Engineer: The target is TsaE, a tRNA threonylcarbamoyladenosine biosynthesis protein from Alphaproteobacteria, possibly just one domain of it. Its sequence is: MTMKINIENQSQTELCAQRIAHISQPGDVIALYGDLGVGKSVFSRAFIRELTTDDEEVPSPTFTLVQIYEAEASEIYHFDMYRLESPDDALELGIEEAFSDGVSLIEWPSKLGNYLPWDCLNIEIAPGADDTSRVITLSSQGQWMSRLEEINFD

The starting design is a 76-residue minibinder: GIAVVVLAGRFVAVVLYERGRPVRIFIIPRELVRPGASAREIYELVRRRQGIPERPYRFRLERARSRPAVYRSLRQ

Folding the sequences together gives this model.
Amino acid sequence: MTMKINIENQSQTELCAQRIAHISQPGDVIALYGDLGVGKSVFSRAFIRELTTDDEEVPSPTFTLVQIYEAEASEIYHFDMYRLESPDDALELGIEEAFSDGVSLIEWPSKLGNYLPWDCLNIEIAPGADDTSRVITLSSQGQWMSRLEEINFD
Amino acid sequence: GIAVVVLAGRFVAVVLYERGRPVRIFIIPRELVRPGASAREIYELVRRRQGIPERPYRFRLERARSRPAVYRSLRQ
């Protein structure tokens, strides 16, 4: 089951991220897909700021692999798996605790192989019809699609 | 606050504490860190690469005892 959202500009990417963050709960895993430059950092920053503060600095975790933020309801784990050498290394990064107790936002999620939860939310950001537009595709084999039905992305 | 740098196998965690609680954690590959680097040097590497403003921390260097607690290992 999938849901597609047409995005006209950066502000709509941010709003989409904020809406999904708002319904996120401890234990949730969100897998973020998309090529370089498509807007993953815009999405990630809006997502994390919604759960923390409006002025939270959200640098790319490509260098650090994992950045963990303390938020009121849970810890927020921002992973970038690009430099991950094998899926087993993810255990040393703390994915067991993250997937159990925190809210996890994962860039380059294919690097996790079988460690990626089957019921995670998959978010793909792809180019739209023109330079500023995007198409965000949401999919999950778990409960996410029913949870998303209550959200108006328009 | 205290910046605790934890050496944990192939990774290094930089844990920032405020009022005794971990408020921010960074985990990087250990290969990016010079052998023998001080906790301050490792913090500065992460801070500069991430573009984070400098803050006055006291520094501590520690080694992880077990894998499940590697970056949440809290040394008292």
């Amino acid at each position: 089951m999938t849901m597609k959202i047409n995005i006209e500009n950066q502000s709509q990417t941010e709003l989409c991220a904020q809406r999904i963050a708002h319904i996120s709960q401890p234990g949730d895993v969100i897998a973020l897909y998309g090529d370089l430059g498509v807007g993953k950092s815009v999405f990630s920053r809006a997502f994390i700021r919604e759960l923390t503060t409006d002025d939270e600095e959200v640098p790319s975790p490509t260098f650090t692999l994992v950045q963990i933020y303390e938020a009121e309801a849970s810890e927020i784990y921002h992973f970038d798996m690009y430099r991950l050498e094998s899926p087993d290394d993810a255990l040393e990064l703390g994915i067991e605790e993250a997937f159990s107790d925190g809210v996890s936002l994962i860039e380059w999620p294919s690097k996790l192989g079988n460690y990626l939860p089957w019921d995670c939310l998959n978010i793909e950001i792809a180019p739209g019809a023109d330079d500023t537009s995007r198409v965000i595709t949401l999919s999950s084999q778990g409960q996410w699609m029913s949870r998303l039905e209550e959200i108006n992305f328009d | 606050g205290i910046a605790v740098v934890v050496l944990a196998g192939r990774f290094v965690a930089v844990v920032l504490y405020e009022r005794g609680r971990p408020v921010r954690i960074f985990i990087i590959p250990r290969e990016l860190v010079r052998p023998g680097a001080s906790a301050r040097e490792i913090y500065e590497l992460v801070r500069r690469r991430q573009g984070i403003p400098e803050r006055p921390y006291r520094f501590r260097l520690e080694r992880a005892r077990s894998r499940p607690a590697v970056y949440r290992s809290l040394r008292q």

What does the site look like?

Analyst: Every structure and binding outcome here is computed rather than measured. The binder's third strand pairs with the target strand carrying V66 and I68. Around it the target presents hydrophobic F63, L65, Y77 and L93, and many acidic residues.

Engineer: All mutations are in the binder, and each candidate is compared with the working design, the best so far. Would F to Y at position 26 with I to K at position 28 leave binding unaffected?

Analyst: No, predicted binding drops sharply. Originally, these third-strand residues lie against the target, F26 on its T64 and Q67, I28 on its F63 and T64. The candidate cannot be placed reliably, so its contacts are unknown. A charge beside target F63 may be costly, but neither mutation is tested alone.

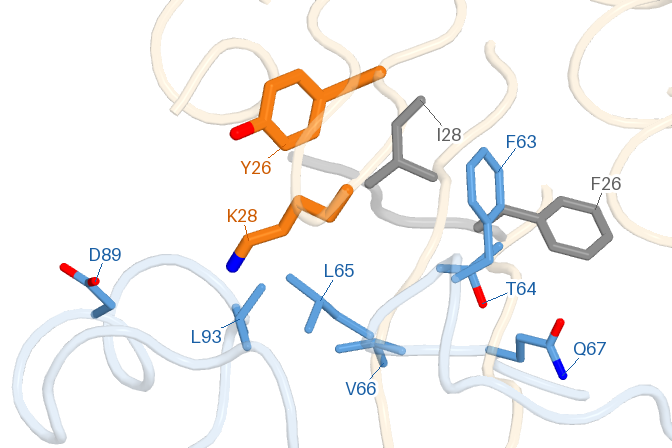
F to Y at position 26 and I to K at position 28 are overlaid on the earlier pose, old side chains gray, new ones orange, and target residues including F63, T64 and Q67 blue. Throughout, dashed lines are the polar contacts of just the one model drawn; only those that persist from model to model count as bonds in the text.

Engineer: Does the candidate with P to F at position 29 and I to L at position 52 hold on more tightly?

Analyst: Yes, its predicted grip tightens, and it becomes the working design. Like proline, F29 touches target L65, but it also reaches target R83. In a binder loop, L52 rests against target E57 and P59, where isoleucine only grazed E57. Either added contact could help.

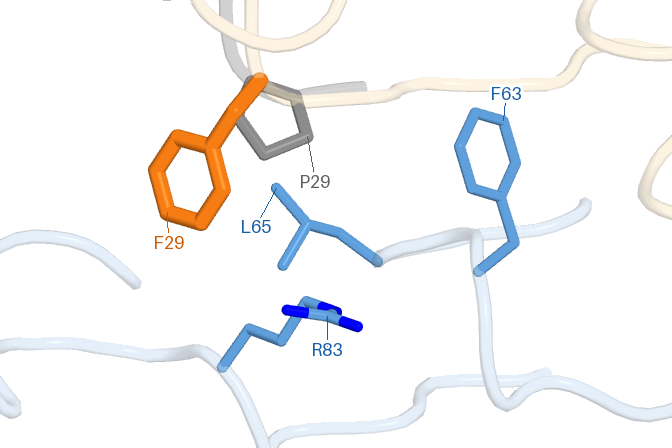
P to F at position 29 is shown with target F63, L65 and R83.

Engineer: Do I to T at position 25 and R to E at position 49 make the association less stable?

Analyst: No, it is predicted to become far more stable, and both are carried forward. T25 keeps isoleucine's backbone pairing and packing with target I68, and E49, in the first helix, meets target F63 as arginine did. Binder F29 adds target L84, but the contacts don't explain so large a gain.

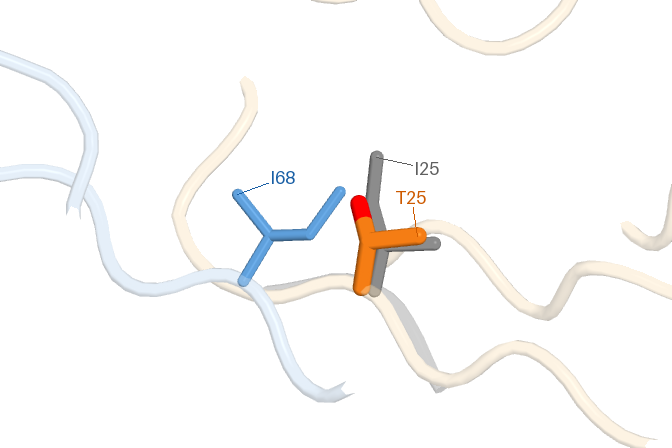
I to T at position 25 is shown with target I68.

Engineer: Before I order I to V at position 27 with E to A at position 31, do they hurt binding?

Analyst: Yes, predicted binding suffers, so the working design stands. V27 retains the backbone bonds to target L65 and V66. Loop residue A31 makes no lasting contact, whereas glutamate sat near target E85. Removing that repulsion ought to help, so the loss has no clear explanation.

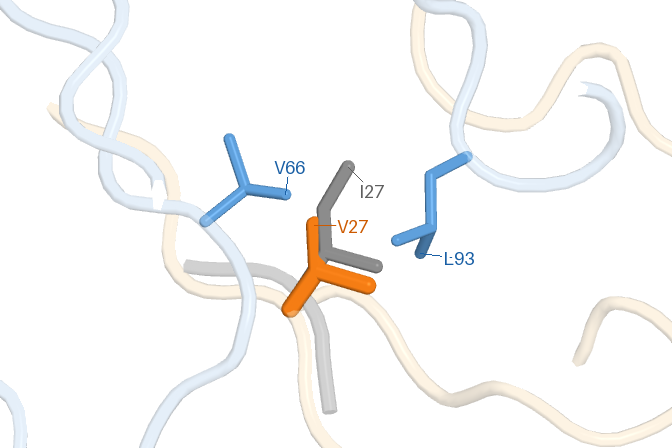
I to V at position 27 appears beside target V66 and L93.

Engineer: What would you expect from F to D at position 11 with I to M at position 28?

Analyst: Much weaker predicted binding, so neither is kept. F11, on the second strand, covers target L65, E92 and L93. Aspartate loses both leucines and puts a negative charge beside that glutamate. M28 keeps target T64 but loses F63. Lost hydrophobic contact and repulsion are both plausible causes.

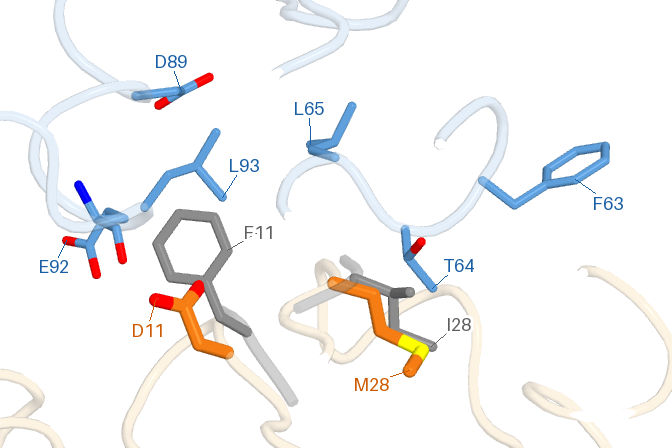
F to D at position 11 and I to M at position 28 appear with target F63, L65, E92 and L93.

Engineer: Is binding preserved with R to K at position 24 and T to W at position 25?

Analyst: No, it is predicted to fall, and both are dropped. K24 keeps the salt bridge to target E56 but lacks arginine's hydrogen bonds to target Q67 and Y69. W25 meets target I68 just as threonine does. Arginine's branched tip, able to bond with several partners, may be what is missed.

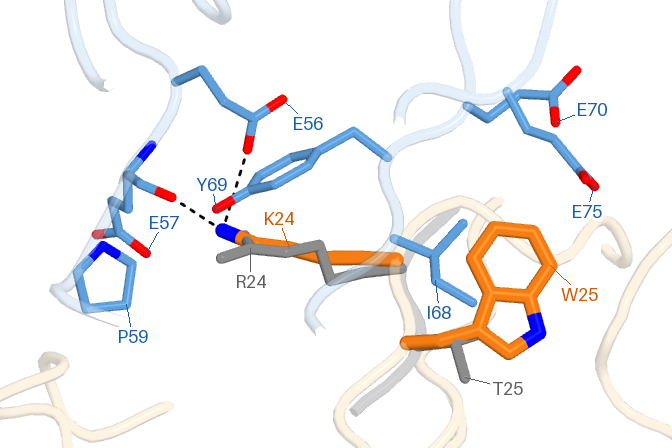
R to K at position 24 and T to W at position 25 appear with target E56, I68 and Y69.

Engineer: Is it true that L to G at position 32 and Q to V at position 50 would leave binding unaffected?

Analyst: Yes, essentially unaffected in the prediction, so the working design stays. G32 gives up leucine's contact with target F63. V50 still touches target P59 but cannot hydrogen-bond to the target's S60 backbone. Both interactions seem dispensable, though a new salt bridge from binder R67 to target E96 may compensate.

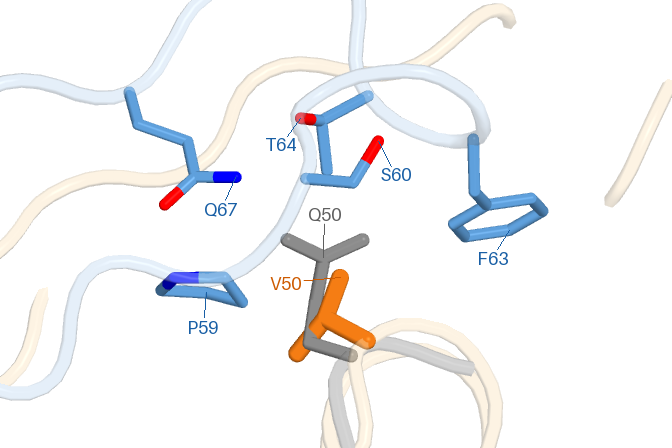
Q to V at position 50 is shown with target P59 and S60.

Engineer: Does I to V at position 27 with Y to L at position 71 give a tighter hold?

Analyst: Yes, the modelled hold tightens, and both join the working design. In the second helix, L71 keeps target Y77 and G94, loses A98, and now nestles against target F79 and L93. V27 also reaches target L93, and binder R72 gains a salt bridge to target E97. Leucine may fit this hydrophobic patch better, though its effect isn't isolated.

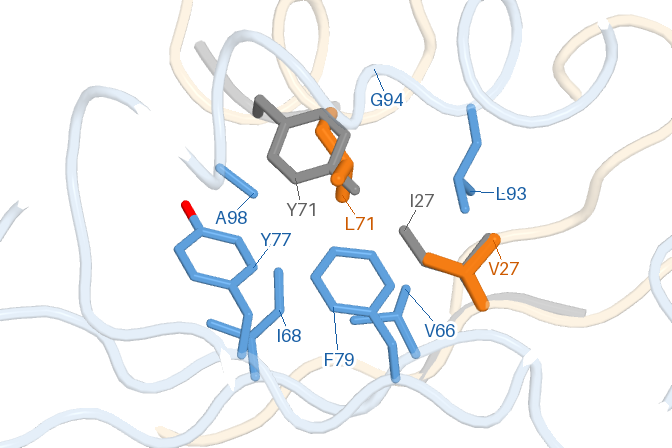
Y to L at position 71 and I to V at position 27 appear with target V66, Y77, F79 and L93.

Engineer: Do V to S at position 27 and F to L at position 29 destabilize the association?

Analyst: Yes, greatly, by prediction, so neither stays. S27 preserves the backbone pairing but loses valine's packing against target V66 and L93. L29 keeps target L65 but loses R83 and L84. Strand pairing apparently needs side-chain packing to support it.

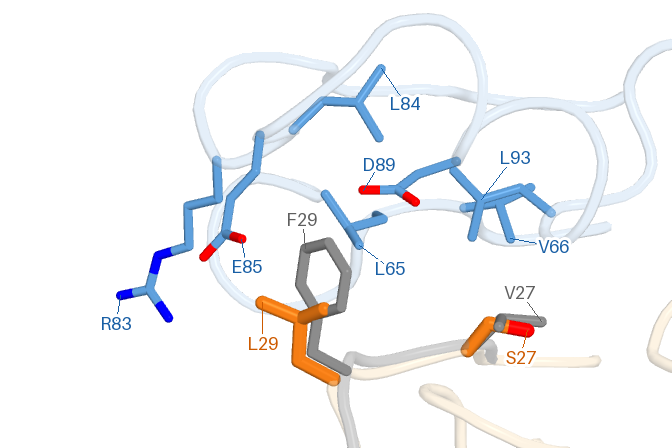
V to S at position 27 and F to L at position 29 appear with target L65, V66, R83 and L93.

Engineer: Before R to K at position 75 goes on the order sheet, does it hurt binding?

Analyst: No, it is predicted to be essentially neutral, and arginine stays. At this second-helix position, lysine keeps the salt bridges to target E75 and D101 and the hydrogen bond to target Y77. Either positive side chain seems to serve.

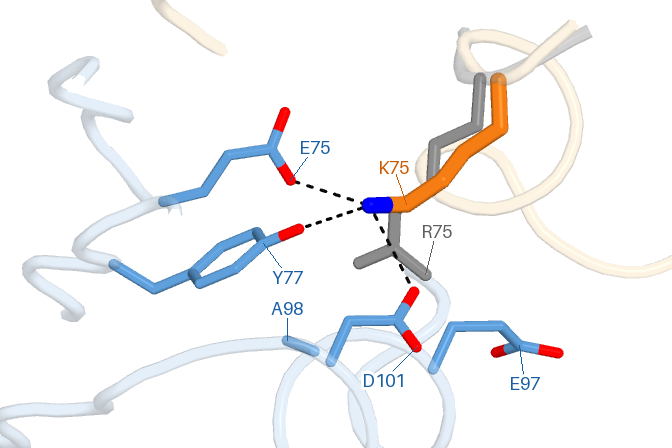
R to K at position 75 is shown with target E75, Y77 and D101.

Engineer: What would F to Y at position 11 and L to G at position 52 do to binding, if anything?

Analyst: They are expected to weaken it and are set aside. Y11 keeps phenylalanine's contacts and adds a hydrogen bond to the target's D89 backbone, while G52 loses target E57. Glycine may loosen the loop, or burying the hydroxyl may cost more than its bond returns.

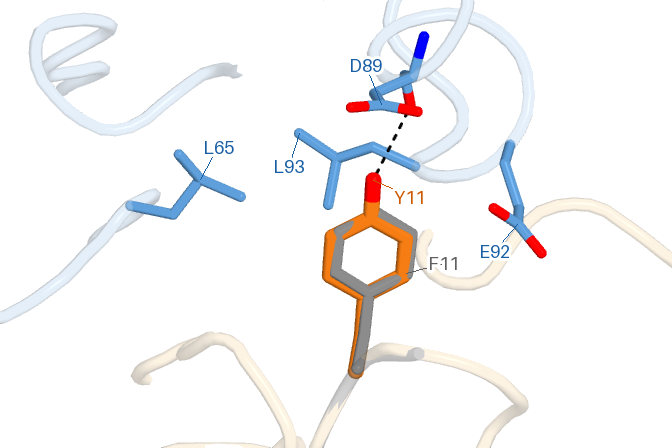
F to Y at position 11 is shown with target L65, D89, E92 and L93.

Engineer: Does binding survive A to H at position 69 and R to N at position 72?

Analyst: Yes, predicted binding is essentially preserved, and the working design is unchanged. Where alanine only skims the surface, H69 bonds to the target's L91 backbone and touches its E92 and G94. N72 trades a salt bridge with target E97 for a hydrogen bond. These second-helix changes may cancel, or both may matter little.

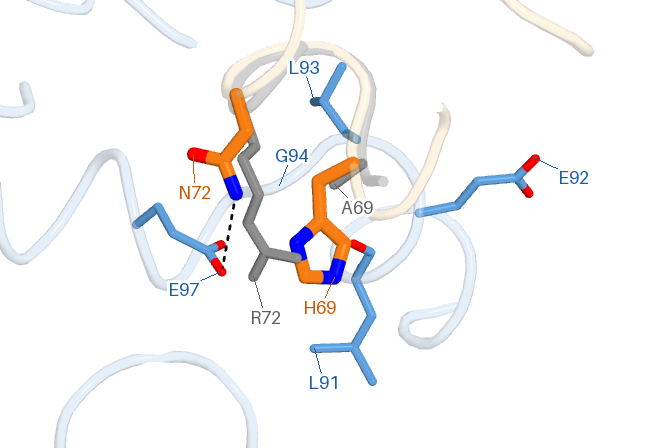
A to H at position 69 and R to N at position 72 appear with target L91, E92, G94 and E97.

Engineer: Would R to Q at position 24 and L to R at position 71 leave binding as it is?

Analyst: No, computed binding drops, and neither is kept. Uncharged Q24 loses the salt bridge to target E56 and the hydrogen bonds to target Q67 and Y69. R71 hardly reaches the target, giving up leucine's packing and its backbone bond to target L93. Each side chain seems poorly matched to its surroundings.

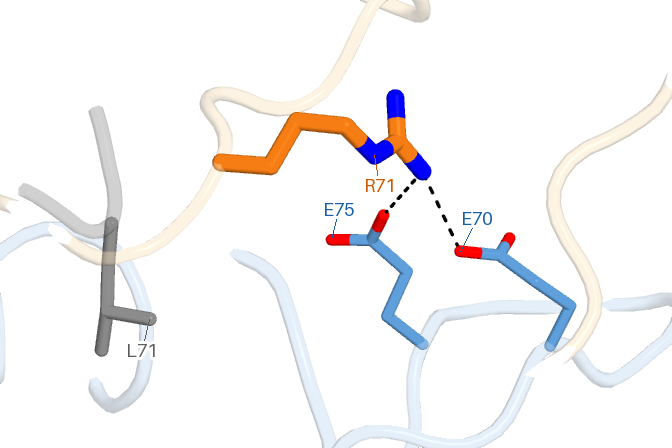
L to R at position 71 appears with target E70 and E75, the old binder overlaid on the new pose.

Engineer: Does R to K at position 10 with V to I at position 27 tighten the grip?

Analyst: Seemingly not; the predicted grip stays similar, so the working design holds. In its loop, K10 keeps the salt bridge to target D89, loses the one to E85 and gains contact with target E92. I27 matches valine's contacts, suggesting that either branched side chain fits.

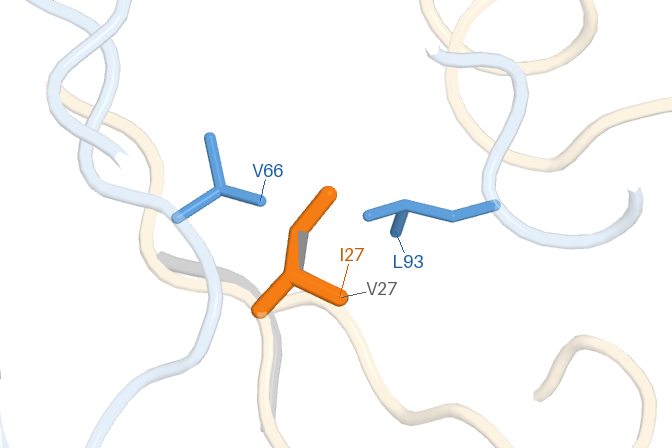
V to I at position 27 is shown with target V66 and L93.

Engineer: Is the complex less stable with V to N at position 23 and V to M at position 27?

Analyst: Yes, far less stable in the prediction, and both valines stay. Position 23 only brushes the target either way. M27 loses contact with target L93 and the backbone bond to target L65. Long, flexible methionine may support the paired strand less well than valine or isoleucine.

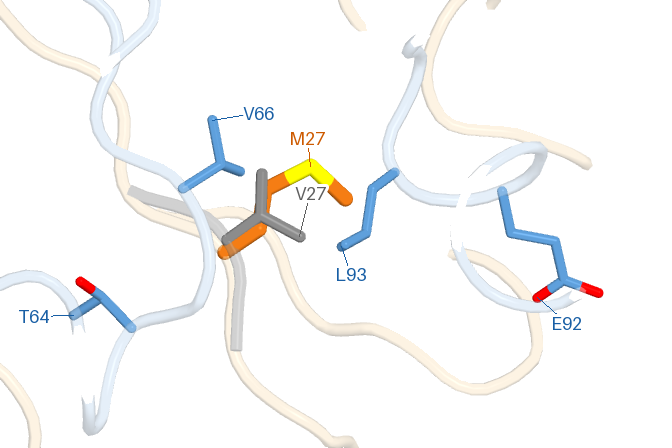
V to M at position 27 appears beside target V66 and L93.

Engineer: Before I order F to W at position 11 with R to M at position 75, would binding suffer?

Analyst: Yes, it is predicted to, so neither is adopted. W11 keeps target L65 and L93 but exchanges E92 for D89. M75 forfeits the salt bridges to target E75 and D101 and the hydrogen bond to target Y77. Since lysine is tolerated there, the missing charge is a reasonable suspect, although tryptophan's bulk could contribute.

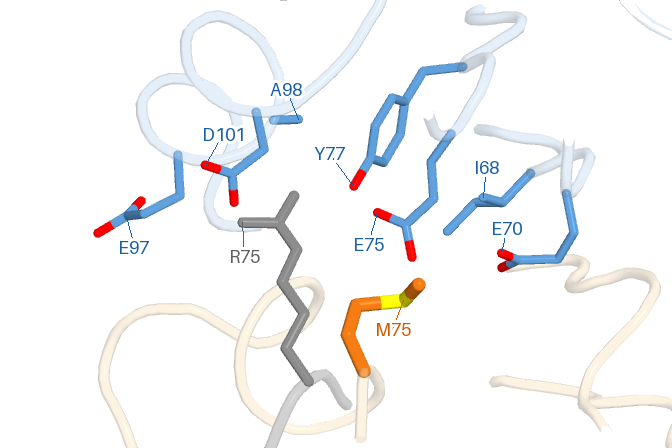
R to M at position 75 is shown with target E75, Y77 and D101.

Engineer: What do you expect R to M at position 67 to do to binding?

Analyst: Strengthen it, by prediction, and this mutation enters the working design. Arginine has no stable partner at this second-helix position, whereas methionine settles against target L93. Binder P68 also gains contact with target G94. A nonpolar side chain plausibly suits that leucine better.

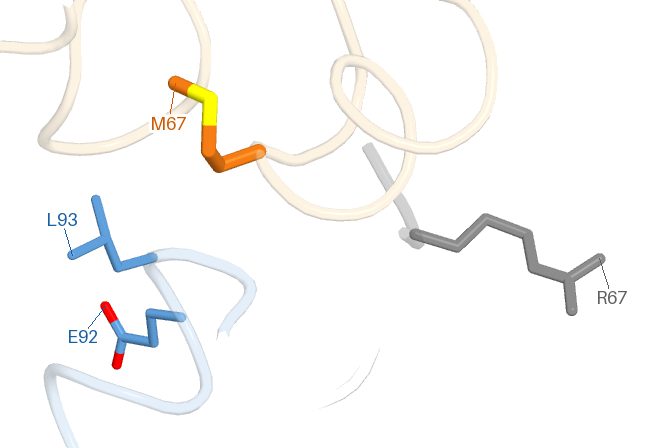
R to M at position 67 appears with target E92 and L93, the old binder overlaid on the new pose.

Engineer: Is binding preserved with E to L at position 49 and R to K at position 72?

Analyst: Yes, modelled binding is about the same, and neither is taken up. L49 touches target F63 as glutamate does, and K72 stays against target E97 without the salt bridge. Negative charge at position 49 therefore seems unnecessary.

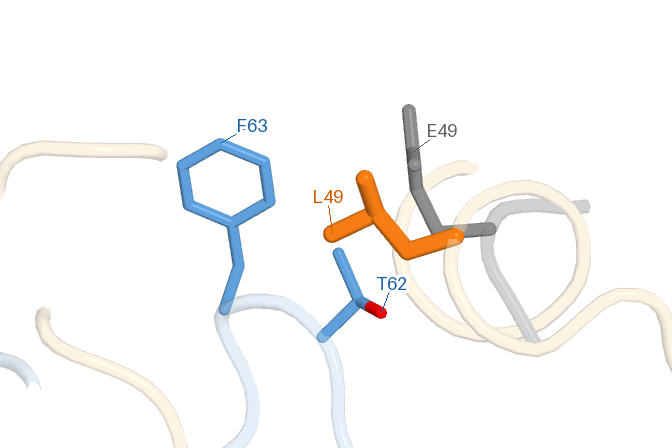
E to L at position 49 is shown with target T62 and F63.

Engineer: Which design ranks best overall?

Analyst: The one carrying T25, V27, F29, E49, L52, M67 and L71, which is predicted to bind far better than the start: GIAVVVLAGRFVAVVLYERGRPVRTFVIFRELVRPGASAREIYELVRREQGLPERPYRFRLERARSMPAVLRSLRQ

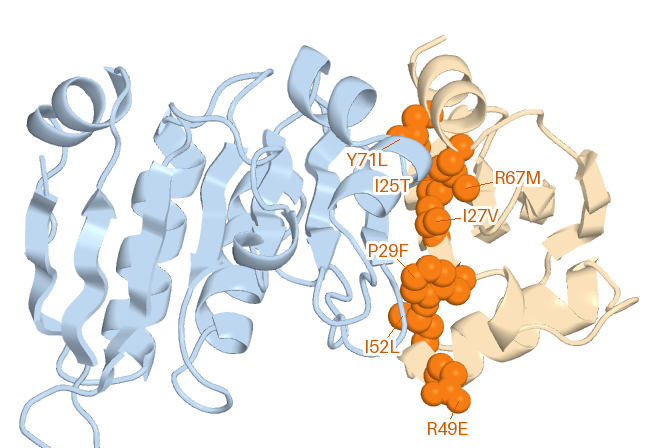
The whole final complex shows the target in pale blue and the binder in pale orange, with side chains that differ from the start as orange spheres.

Engineer: So what does this target want from a binder?

Analyst: The predictions favor a strand paired with the target's L65 to E70 stretch and supported by hydrophobic side chains. On the binder, that means valine or isoleucine at 27, isoleucine at 28, and phenylalanine at 11 and 29, with methionine at 67 and leucine at 71 covering the region around target L93 and Y77. For the target's acidic edges, they favor arginine at binder position 24 and either arginine or lysine at 10 and 75. Binder T25 and E49 are favored as a pair, for unclear reasons, and L52 together with F29.

Most mutations come in pairs, so individual preferences remain inferences. With that caution, the predictions favor avoiding charge at binder positions 11, 28 and 71, serine or methionine at 27, and loss of the positive charge at 24 or 75.